# Reshaping a nanobody against PilT

A lone tryptophan sits on a helix of our target, the twitching motility protein PilT from Persicobacter (possibly just one domain of it). Nearby leucines and an isoleucine form an oily patch, bordered by tyrosines and charged side chains.

The target: MDRIFLDTNVVLDLLLKRKEFLTDAIRLFTLIEYKKIEAVVCPVTYTTASYFLSREKYQNQDELFTWLSILLKTAVVDGEIIQKALHSKFRDFEDSVQHQCAINEGCKVIITRNRKYFQHALLPVMLPKEYLASLEK

The starting nanobody: QVKLQESGGGLVQPGGSLRLSCASSVPLSDFIRMGWYRQAPGKQRELVAGIYDDGDTSYADSVKGRFTISRDDAKNTVFLQMNSLTTEDTAVYYCNAWGAEGDVLRLYWGQGTQVTVSS

Computed backbone of the complex, before any changes:
Amino acid sequence: MDRIFLDTNVVLDLLLKRKEFLTDAIRLFTLIEYKKIEAVVCPVTYTTASYFLSREKYQNQDELFTWLSILLKTAVVDGEIIQKALHSKFRDFEDSVQHQCAINEGCKVIITRNRKYFQHALLPVMLPKEYLASLEK
Amino acid sequence: QVKLQESGGGLVQPGGSLRLSCASSVPLSDFIRMGWYRQAPGKQRELVAGIYDDGDTSYADSVKGRFTISRDDAKNTVFLQMNSLTTEDTAVYYCNAWGAEGDVLRLYWGQGTQVTVSS
């Protein structure tokens, strides 16, 4: 069973039903629900999701986040992770932290729509569509 | 208010069959995905079968070839045909749906129906 890292925006594609990306997000999360793959997220994913859900006036955040917490492994972010993120070549600090989480958790691939922001990643980087296609033989 | 109601559970001997039904208070077109989960005592709830708004279906490896999910849009009902049952299939079975309406994903759950496979 592969362990993958999900960029925050991939999780948001599902939660906010972002039309262009929703089909791939549904397929990816369905594989996670069947335990075909193990998915890891950074804690920032929850705080960012909470911000966007609050703007949509979504009242049942706890129920949705409880469901996500059962499906997804949440990486630990400590001072060592922060120091490594600060000393990287990443342009975006949040993406640098996510990258360090993916490494620390032993993820095999980072799934993101923002390939350019992960150009310095030390792990393979794939779009959701590319990853899903790689599982179909 | 969306309501999902399961029925058709019961006691069955190993090798037997059951058909579960999930009646929806709204048209099935209001959902992007429906599915059946099950929860055995002391275990986490797990997805066993899913059906999408385009009719595409998916199954957990443990039930492939034995279970069939289907839908009847005219009756607002999703079915789970369970064949070749074993004691490993004993669980409470829950109907689940993902809402198509609104800007945020909503999850709907039924109350569950007990399936017991025992000799």

All structures and binding effects here are computed, not measured in a laboratory. Numbering runs sequentially along each chain, without an antibody scheme. Each design makes swaps in the parent, the best binder so far, and CDR1, CDR2 and CDR3 are the binder's three recognition loops.

## Tyrosine in place of Asp103, leucine in place of Val104

In CDR3, Asp103 sits near the target's like-charged Glu56, while Val104 rests against target Leu53, Glu56 and Tyr58. The predicted verdict on this pair is strongly detrimental.

Tyr103 only grazes the target, and Leu104 keeps valine's partners while adding target Leu16. The extra bulk may fit poorly, but neither swap can be singled out.

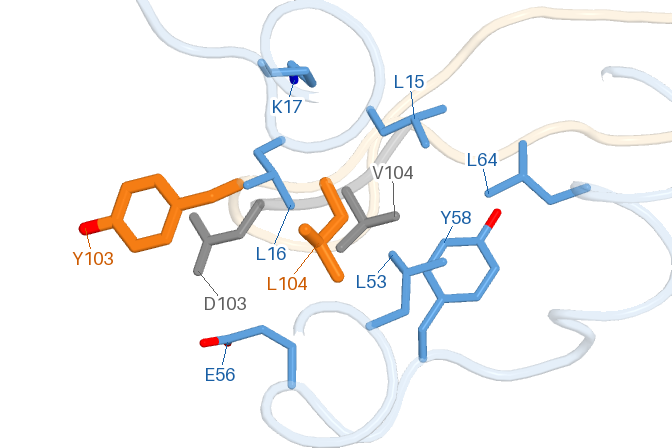
Tyr103 and Leu104 near target Leu16, Glu56 and Tyr58, with old side chains gray, new ones orange and target residues blue. Only one of the repeated predictions is pictured each time, with dashes for its possible hydrogen bonds; some don't hold up in repeat predictions, and the text doesn't count them.

## Phenylalanine in place of both Leu105 and Leu107

Both CDR3 leucines touch target Trp67, and Leu105 also meets target Leu14 and Leu15. In the model, the two rings seem to hurt binding.

They keep those partners and reach target Leu64, but the loop loses two backbone hydrogen bonds to target Lys17. Accommodating them may distort CDR3.

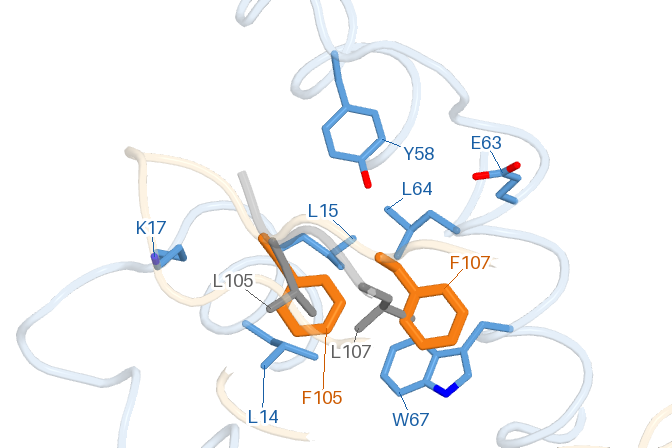
Phenylalanines at 105 and 107 beside target Leu14, Leu15, Leu64 and Trp67.

## Tyrosine in place of Trp98

Trp98 in CDR3 spans the target's Leu14, Ile26 and Trp67. With tyrosine, the binder may well hold less avidly, the prediction suggests.

Of those three partners, only Trp67 remains. The smaller ring probably cannot bridge the oily patch.

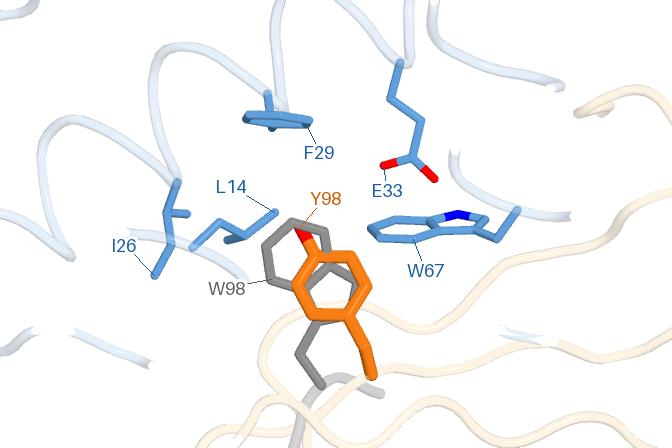
Tyrosine replacing Trp98 near target Leu14, Ile26 and Trp67.

## Serine in place of Glu101, lysine in place of Leu105

The backbone of Glu101 in CDR3 bonds to target Lys17, and Leu105 lies in the oily patch. Predicted binding deteriorates sharply versus the parent.

No reliable bound arrangement emerges. Burying lysine's charge among hydrophobic groups is a plausible cause, though the serine may contribute.

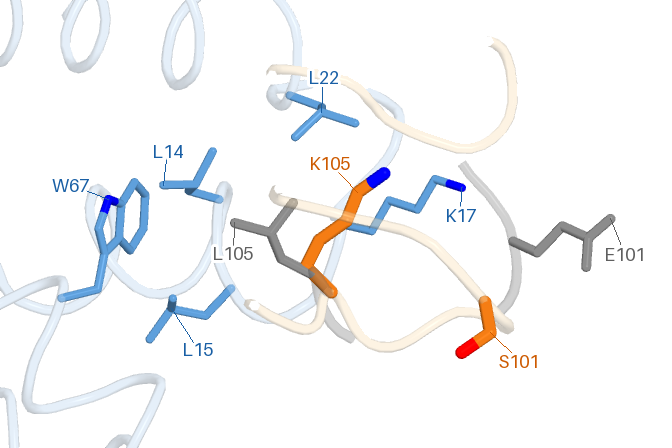
The Ser101 and Lys105 swaps, with target Leu14, Leu15, Lys17 and Trp67.

## Phenylalanine in place of Ile32, aspartate in place of Glu101

Ile32 in CDR1 brushes target Leu22 and Ile26, while Glu101 has its backbone bond to target Lys17. The computed verdict is heavily unfavorable.

Phe32 settles against target Lys17 and Ile26, but Asp101 makes no lasting contact, and binder Gly99 also loses its bond to Lys17. Either swap could be unsettling CDR3.

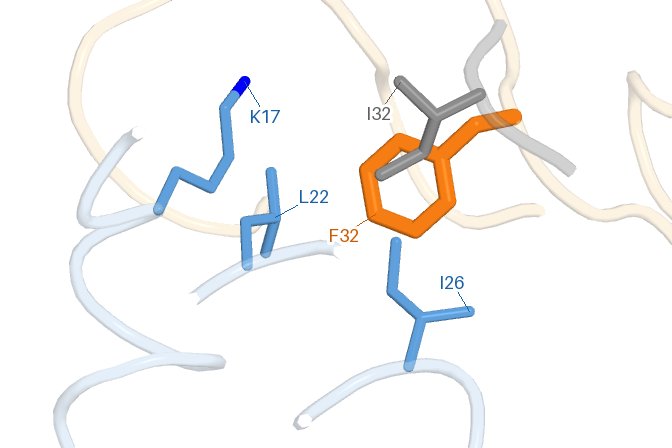
Phenylalanine replacing Ile32 beside target Lys17, Leu22 and Ile26.

## Phenylalanine in place of Tyr52, threonine in place of Leu107

Tyr52 in CDR2 touches target Ile26 and hydrogen-bonds to target Thr30; Leu107 leans on target Trp67. These swaps seem to hurt modelled binding badly.

Phe52 now rests on Thr30, and Thr107 still meets Trp67. Small, polar threonine may cover that ring poorly, though the contacts hardly explain so large a drop.

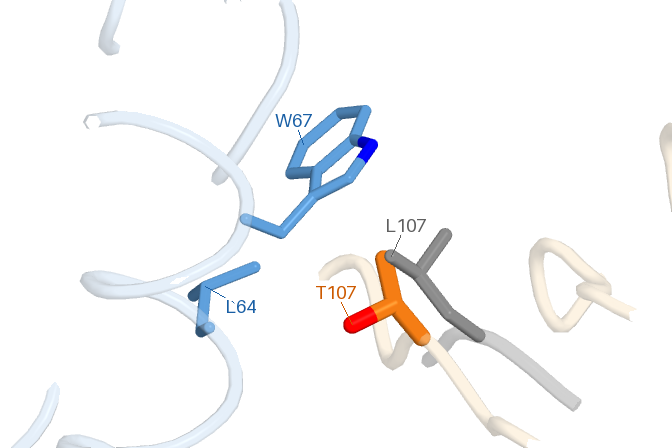
Threonine replacing Leu107 near target Leu64 and Trp67.

## Proline in place of Arg33, leucine in place of Val104

Arg33 in CDR1 forms a salt bridge with the target's Glu33, and Val104 meets target Leu53, Glu56 and Tyr58. With both swaps, the binder is expected to hold far less avidly.

The complex cannot be modelled with confidence. Proline removes the positive charge and constrains the backbone, a likely problem, though Leu104 may share responsibility.

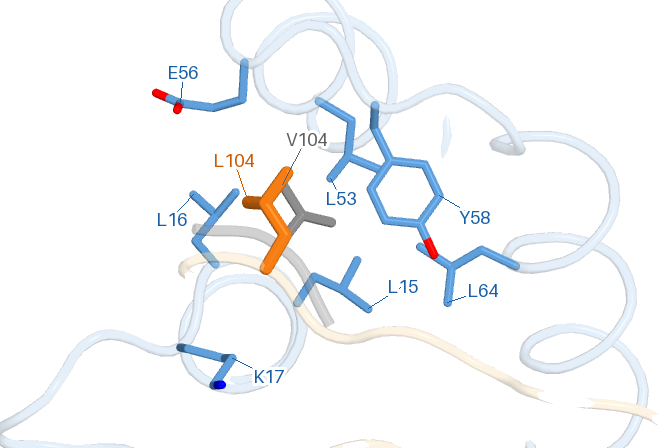
Leucine replacing Val104, with target Leu53, Glu56 and Tyr58.

## Alanine in place of both Trp98 and Arg106

Trp98 bridges the oily patch, and Arg106, also in CDR3, lies against target Tyr58. Computed binding falls steeply from the parent's.

Ala98 scarcely reaches target Ile26, Ala106 has no stable partner, and three backbone bonds to target Lys17 disappear. Trimming both side chains probably costs buried surface and loop support.

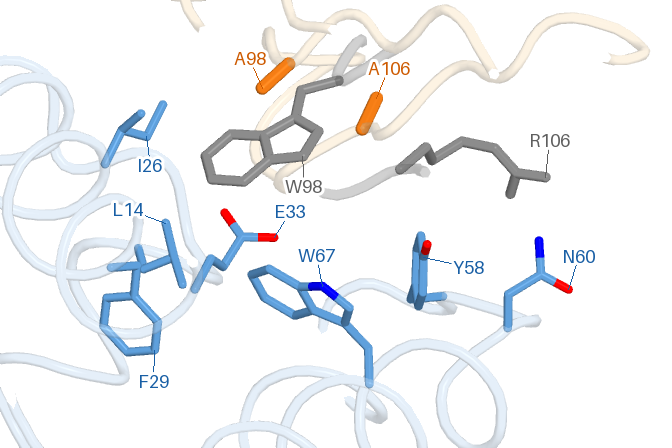
Alanines at 98 and 106, with target Ile26, Tyr58 and Trp67.

## Glutamate in place of Ser58, methionine in place of Tyr59

In CDR2, Ser58 hydrogen-bonds to target Tyr34 through both backbone and side chain, while Tyr59 merely skims it. The predicted verdict is detrimental.

Glu58 keeps the backbone bond and packing but loses the side-chain bond, and Met59 stays peripheral. The missing serine hydroxyl is a plausible explanation.

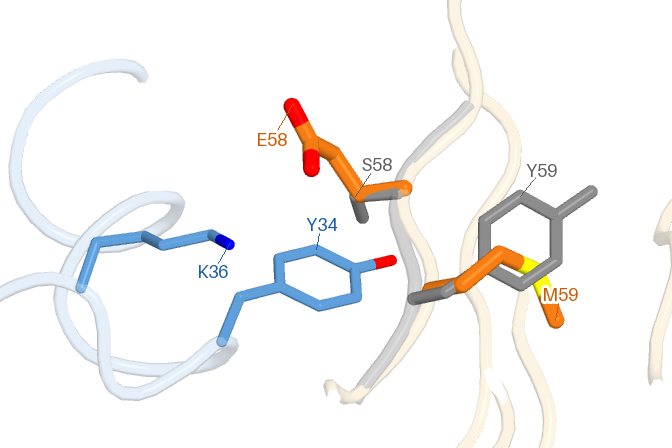
Glu58 and Met59 near target Tyr34 and Lys36, with the old binder overlaid on the new pose.

## Glutamate in place of Arg33

The binder's Arg33 pairs with the target's Glu33. Reversing its charge seems to hurt predicted binding.

Two acids now face each other, and binder Ser58 loses both bonds to target Tyr34. Repulsion probably shifts this side of the interface.

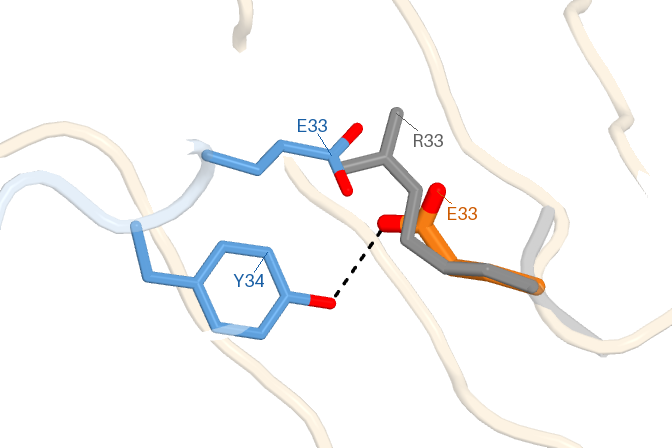
Glutamate replacing Arg33 near target Glu33 and Tyr34, with the old binder overlaid on the new pose.

## Methionine in place of Leu105

Leu105 nestles among target Leu14, Leu15 and Trp67, bonding backbone to backbone with Leu15. With methionine, the modelled binder may well grip much less tightly.

Met105 keeps both leucines and the bond but trades Trp67 for target Lys17, which loses two bonds to CDR3. Leucine's branched shape apparently fits better than a flexible chain, even an oily one.

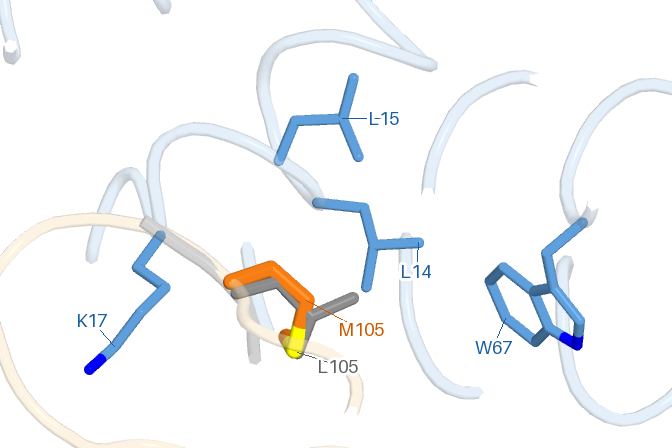
Methionine replacing Leu105 among target Leu14, Leu15, Lys17 and Trp67.

## Arginine in place of Trp98, asparagine in place of Asp103

Trp98 covers target Leu14, Ile26 and Trp67, while Asp103 sits near target Glu56. Predicted binding deteriorates greatly against the parent.

Arg98 keeps Trp67 and gains a salt bridge to target Glu33, while Asn103 makes only glancing contacts. The new ion pair probably cannot repay the lost hydrophobic packing.

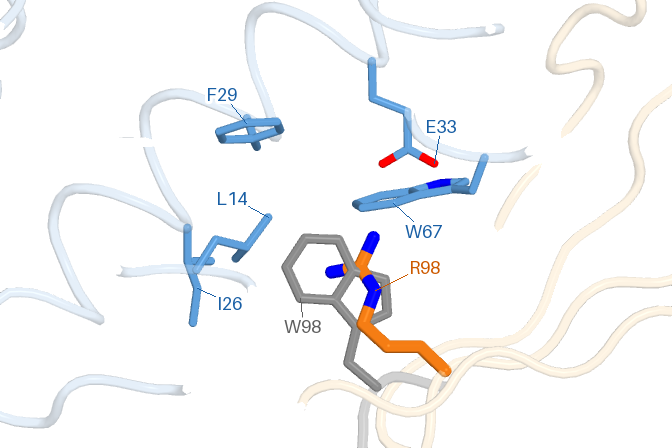
Arginine replacing Trp98 near target Leu14, Ile26, Glu33 and Trp67.

## Serine in place of Ile32, threonine in place of Leu105

Ile32 lightly touches target Leu22 and Ile26; Leu105 sits against target Leu14, Leu15 and Trp67. The computed verdict is severely detrimental.

Ser32 remains marginal. Thr105 hydrogen-bonds to Leu14's backbone but no longer reaches Trp67, suggesting that a polar bond is a poor substitute for filling this space.

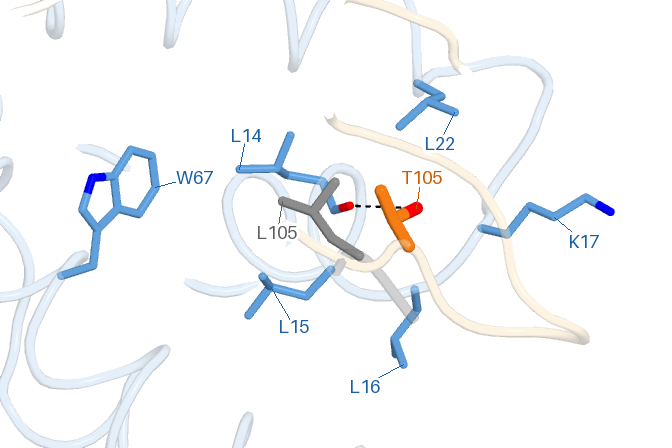
Threonine replacing Leu105 near target Leu14, Leu15 and Trp67.

## Valine in place of Tyr59

Tyr59 makes only slight contact with target Tyr34. Valine here seems to help predicted binding, and this design becomes the parent.

Val59 is just as peripheral, so the contacts do not explain the gain.

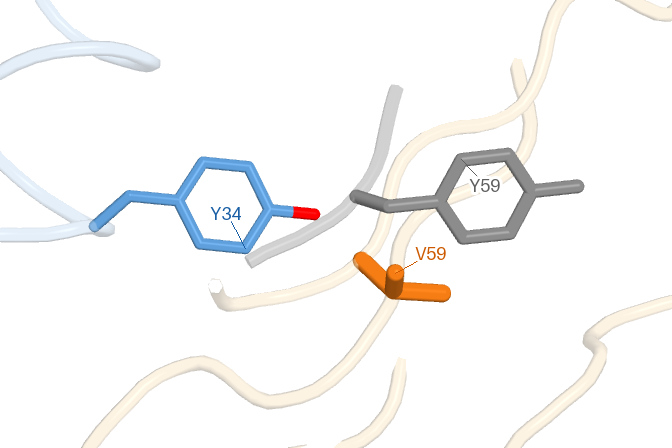
Valine replacing Tyr59 near target Tyr34.

## Phenylalanine in place of Tyr52, serine in place of Ala100

Tyr52 touches target Ile26 and bonds to target Thr30, while the backbone of Ala100 in CDR3 bonds to target Lys17. With these swaps, the binder may well bind more avidly, by prediction, and both join Val59 in the parent.

Phe52 lies along target Ile26, Arg27 and Thr30, and binder Arg33 takes over the bond to Thr30. Ser100 bonds to Lys17 through its side chain, although binder Gly99 and Glu101 lose their backbone bonds there. Either swap could drive the gain, which hints that Thr107 was the trouble in the earlier Phe52 design.

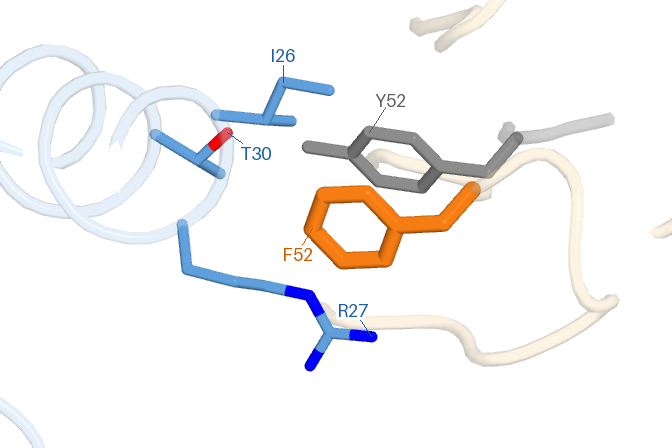
Phenylalanine replacing Tyr52 beside target Ile26, Arg27 and Thr30.

## Arginine in place of Ile32

In this parent, Ile32 sits against target Leu22 and Ile26. With the swap, computed binding declines.

Arg32 retains only Ile26, and binder Arg33 and Phe52 both lose contact with target Thr30. A charged side chain probably suits this oily edge less well.

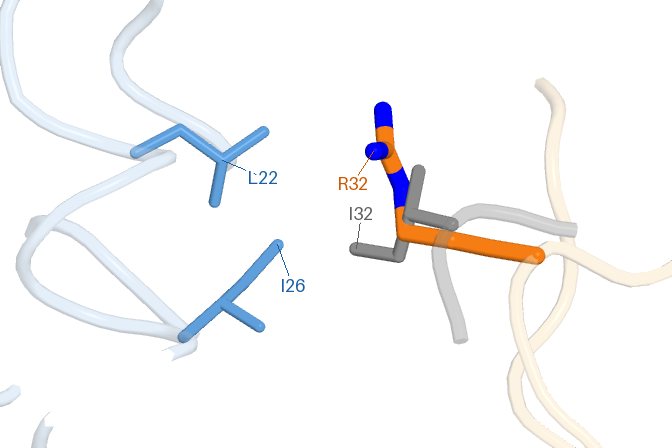
Arginine replacing Ile32 near target Leu22 and Ile26.

## Glycine in place of Arg33, phenylalanine in place of Leu107

Arg33 engages target Thr30 and Glu33, and Leu107 touches target Trp67. The predicted verdict is strongly negative.

No dependable pose is found. Glycine cannot make the salt bridge and may loosen CDR1, though the bulkier Phe107 could also interfere.

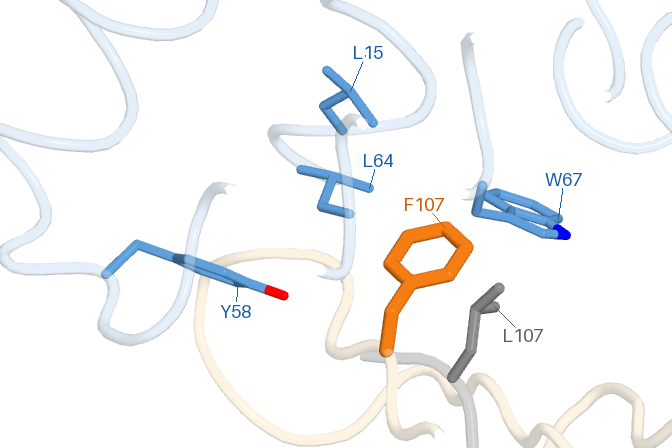
Phenylalanine replacing Leu107, with target Tyr58, Leu64 and Trp67.

## Tyrosine in place of Ile32, asparagine in place of Asp103

Ile32 contacts target Leu22 and Ile26, and Asp103 still faces the negative charge of target Glu56. This pair seems to help modelled binding, and both swaps are kept.

Tyr32 holds isoleucine's partners and adds target Lys17, while neutral Asn103 hydrogen-bonds to Glu56. Broader packing and relief of repulsion are both plausible reasons, but neither swap is tested alone.

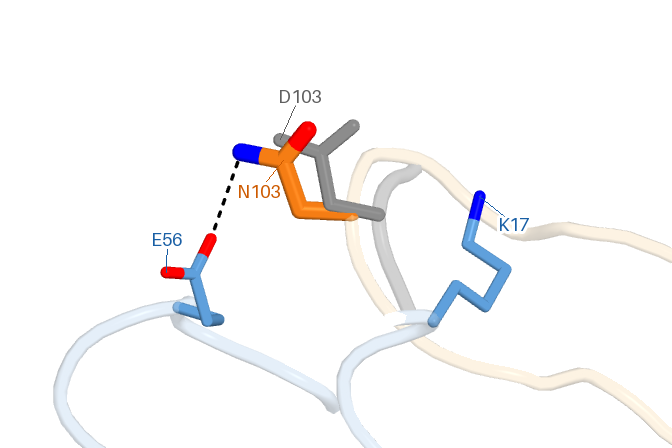
Asparagine replacing Asp103 near target Lys17 and Glu56.

## What PilT wants from a binder

That last design is the best overall, predicted to bind far better than the start. It carries Tyr32, Phe52, Val59, Ser100 and Asn103.

Its sequence: QVKLQESGGGLVQPGGSLRLSCASSVPLSDFYRMGWYRQAPGKQRELVAGIFDDGDTSVADSVKGRFTISRDDAKNTVFLQMNSLTTEDTAVYYCNAWGSEGNVLRLYWGQGTQVTVSS

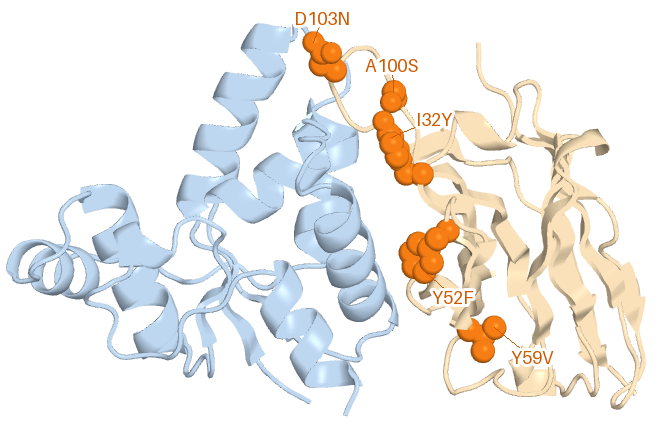
The final complex, with the target pale blue, the binder pale orange and the changed side chains as orange spheres.

The predictions favor a closely fitted hydrophobic core in CDR3: tryptophan at 98 across target Leu14, Ile26, Phe29 and Trp67, leucine at 105 against target Leu14 and Leu15, and leucine at 107 on Trp67. Single swaps support 98 and 105; the case for Leu107, and for Val104 beside target Tyr58, rests on paired ones.

Around that core, they favor complementary polar groups: binder Arg33 opposite target Glu33, Ser58 at target Tyr34, Ser100 at target Lys17 and a neutral amide at 103 beside target Glu56. Tyr32 and Phe52 in the binder cover target Ile26, though each arrives with a partner swap, and valine is preferred at 59 for reasons unclear.

The predictions argue against shrinking the binder's Trp98, reshaping Leu105, putting charge on the oily surfaces or giving up the Arg33 salt bridge. Extra contacts alone are a poor guide, since several designs gain them and still fall behind their parent.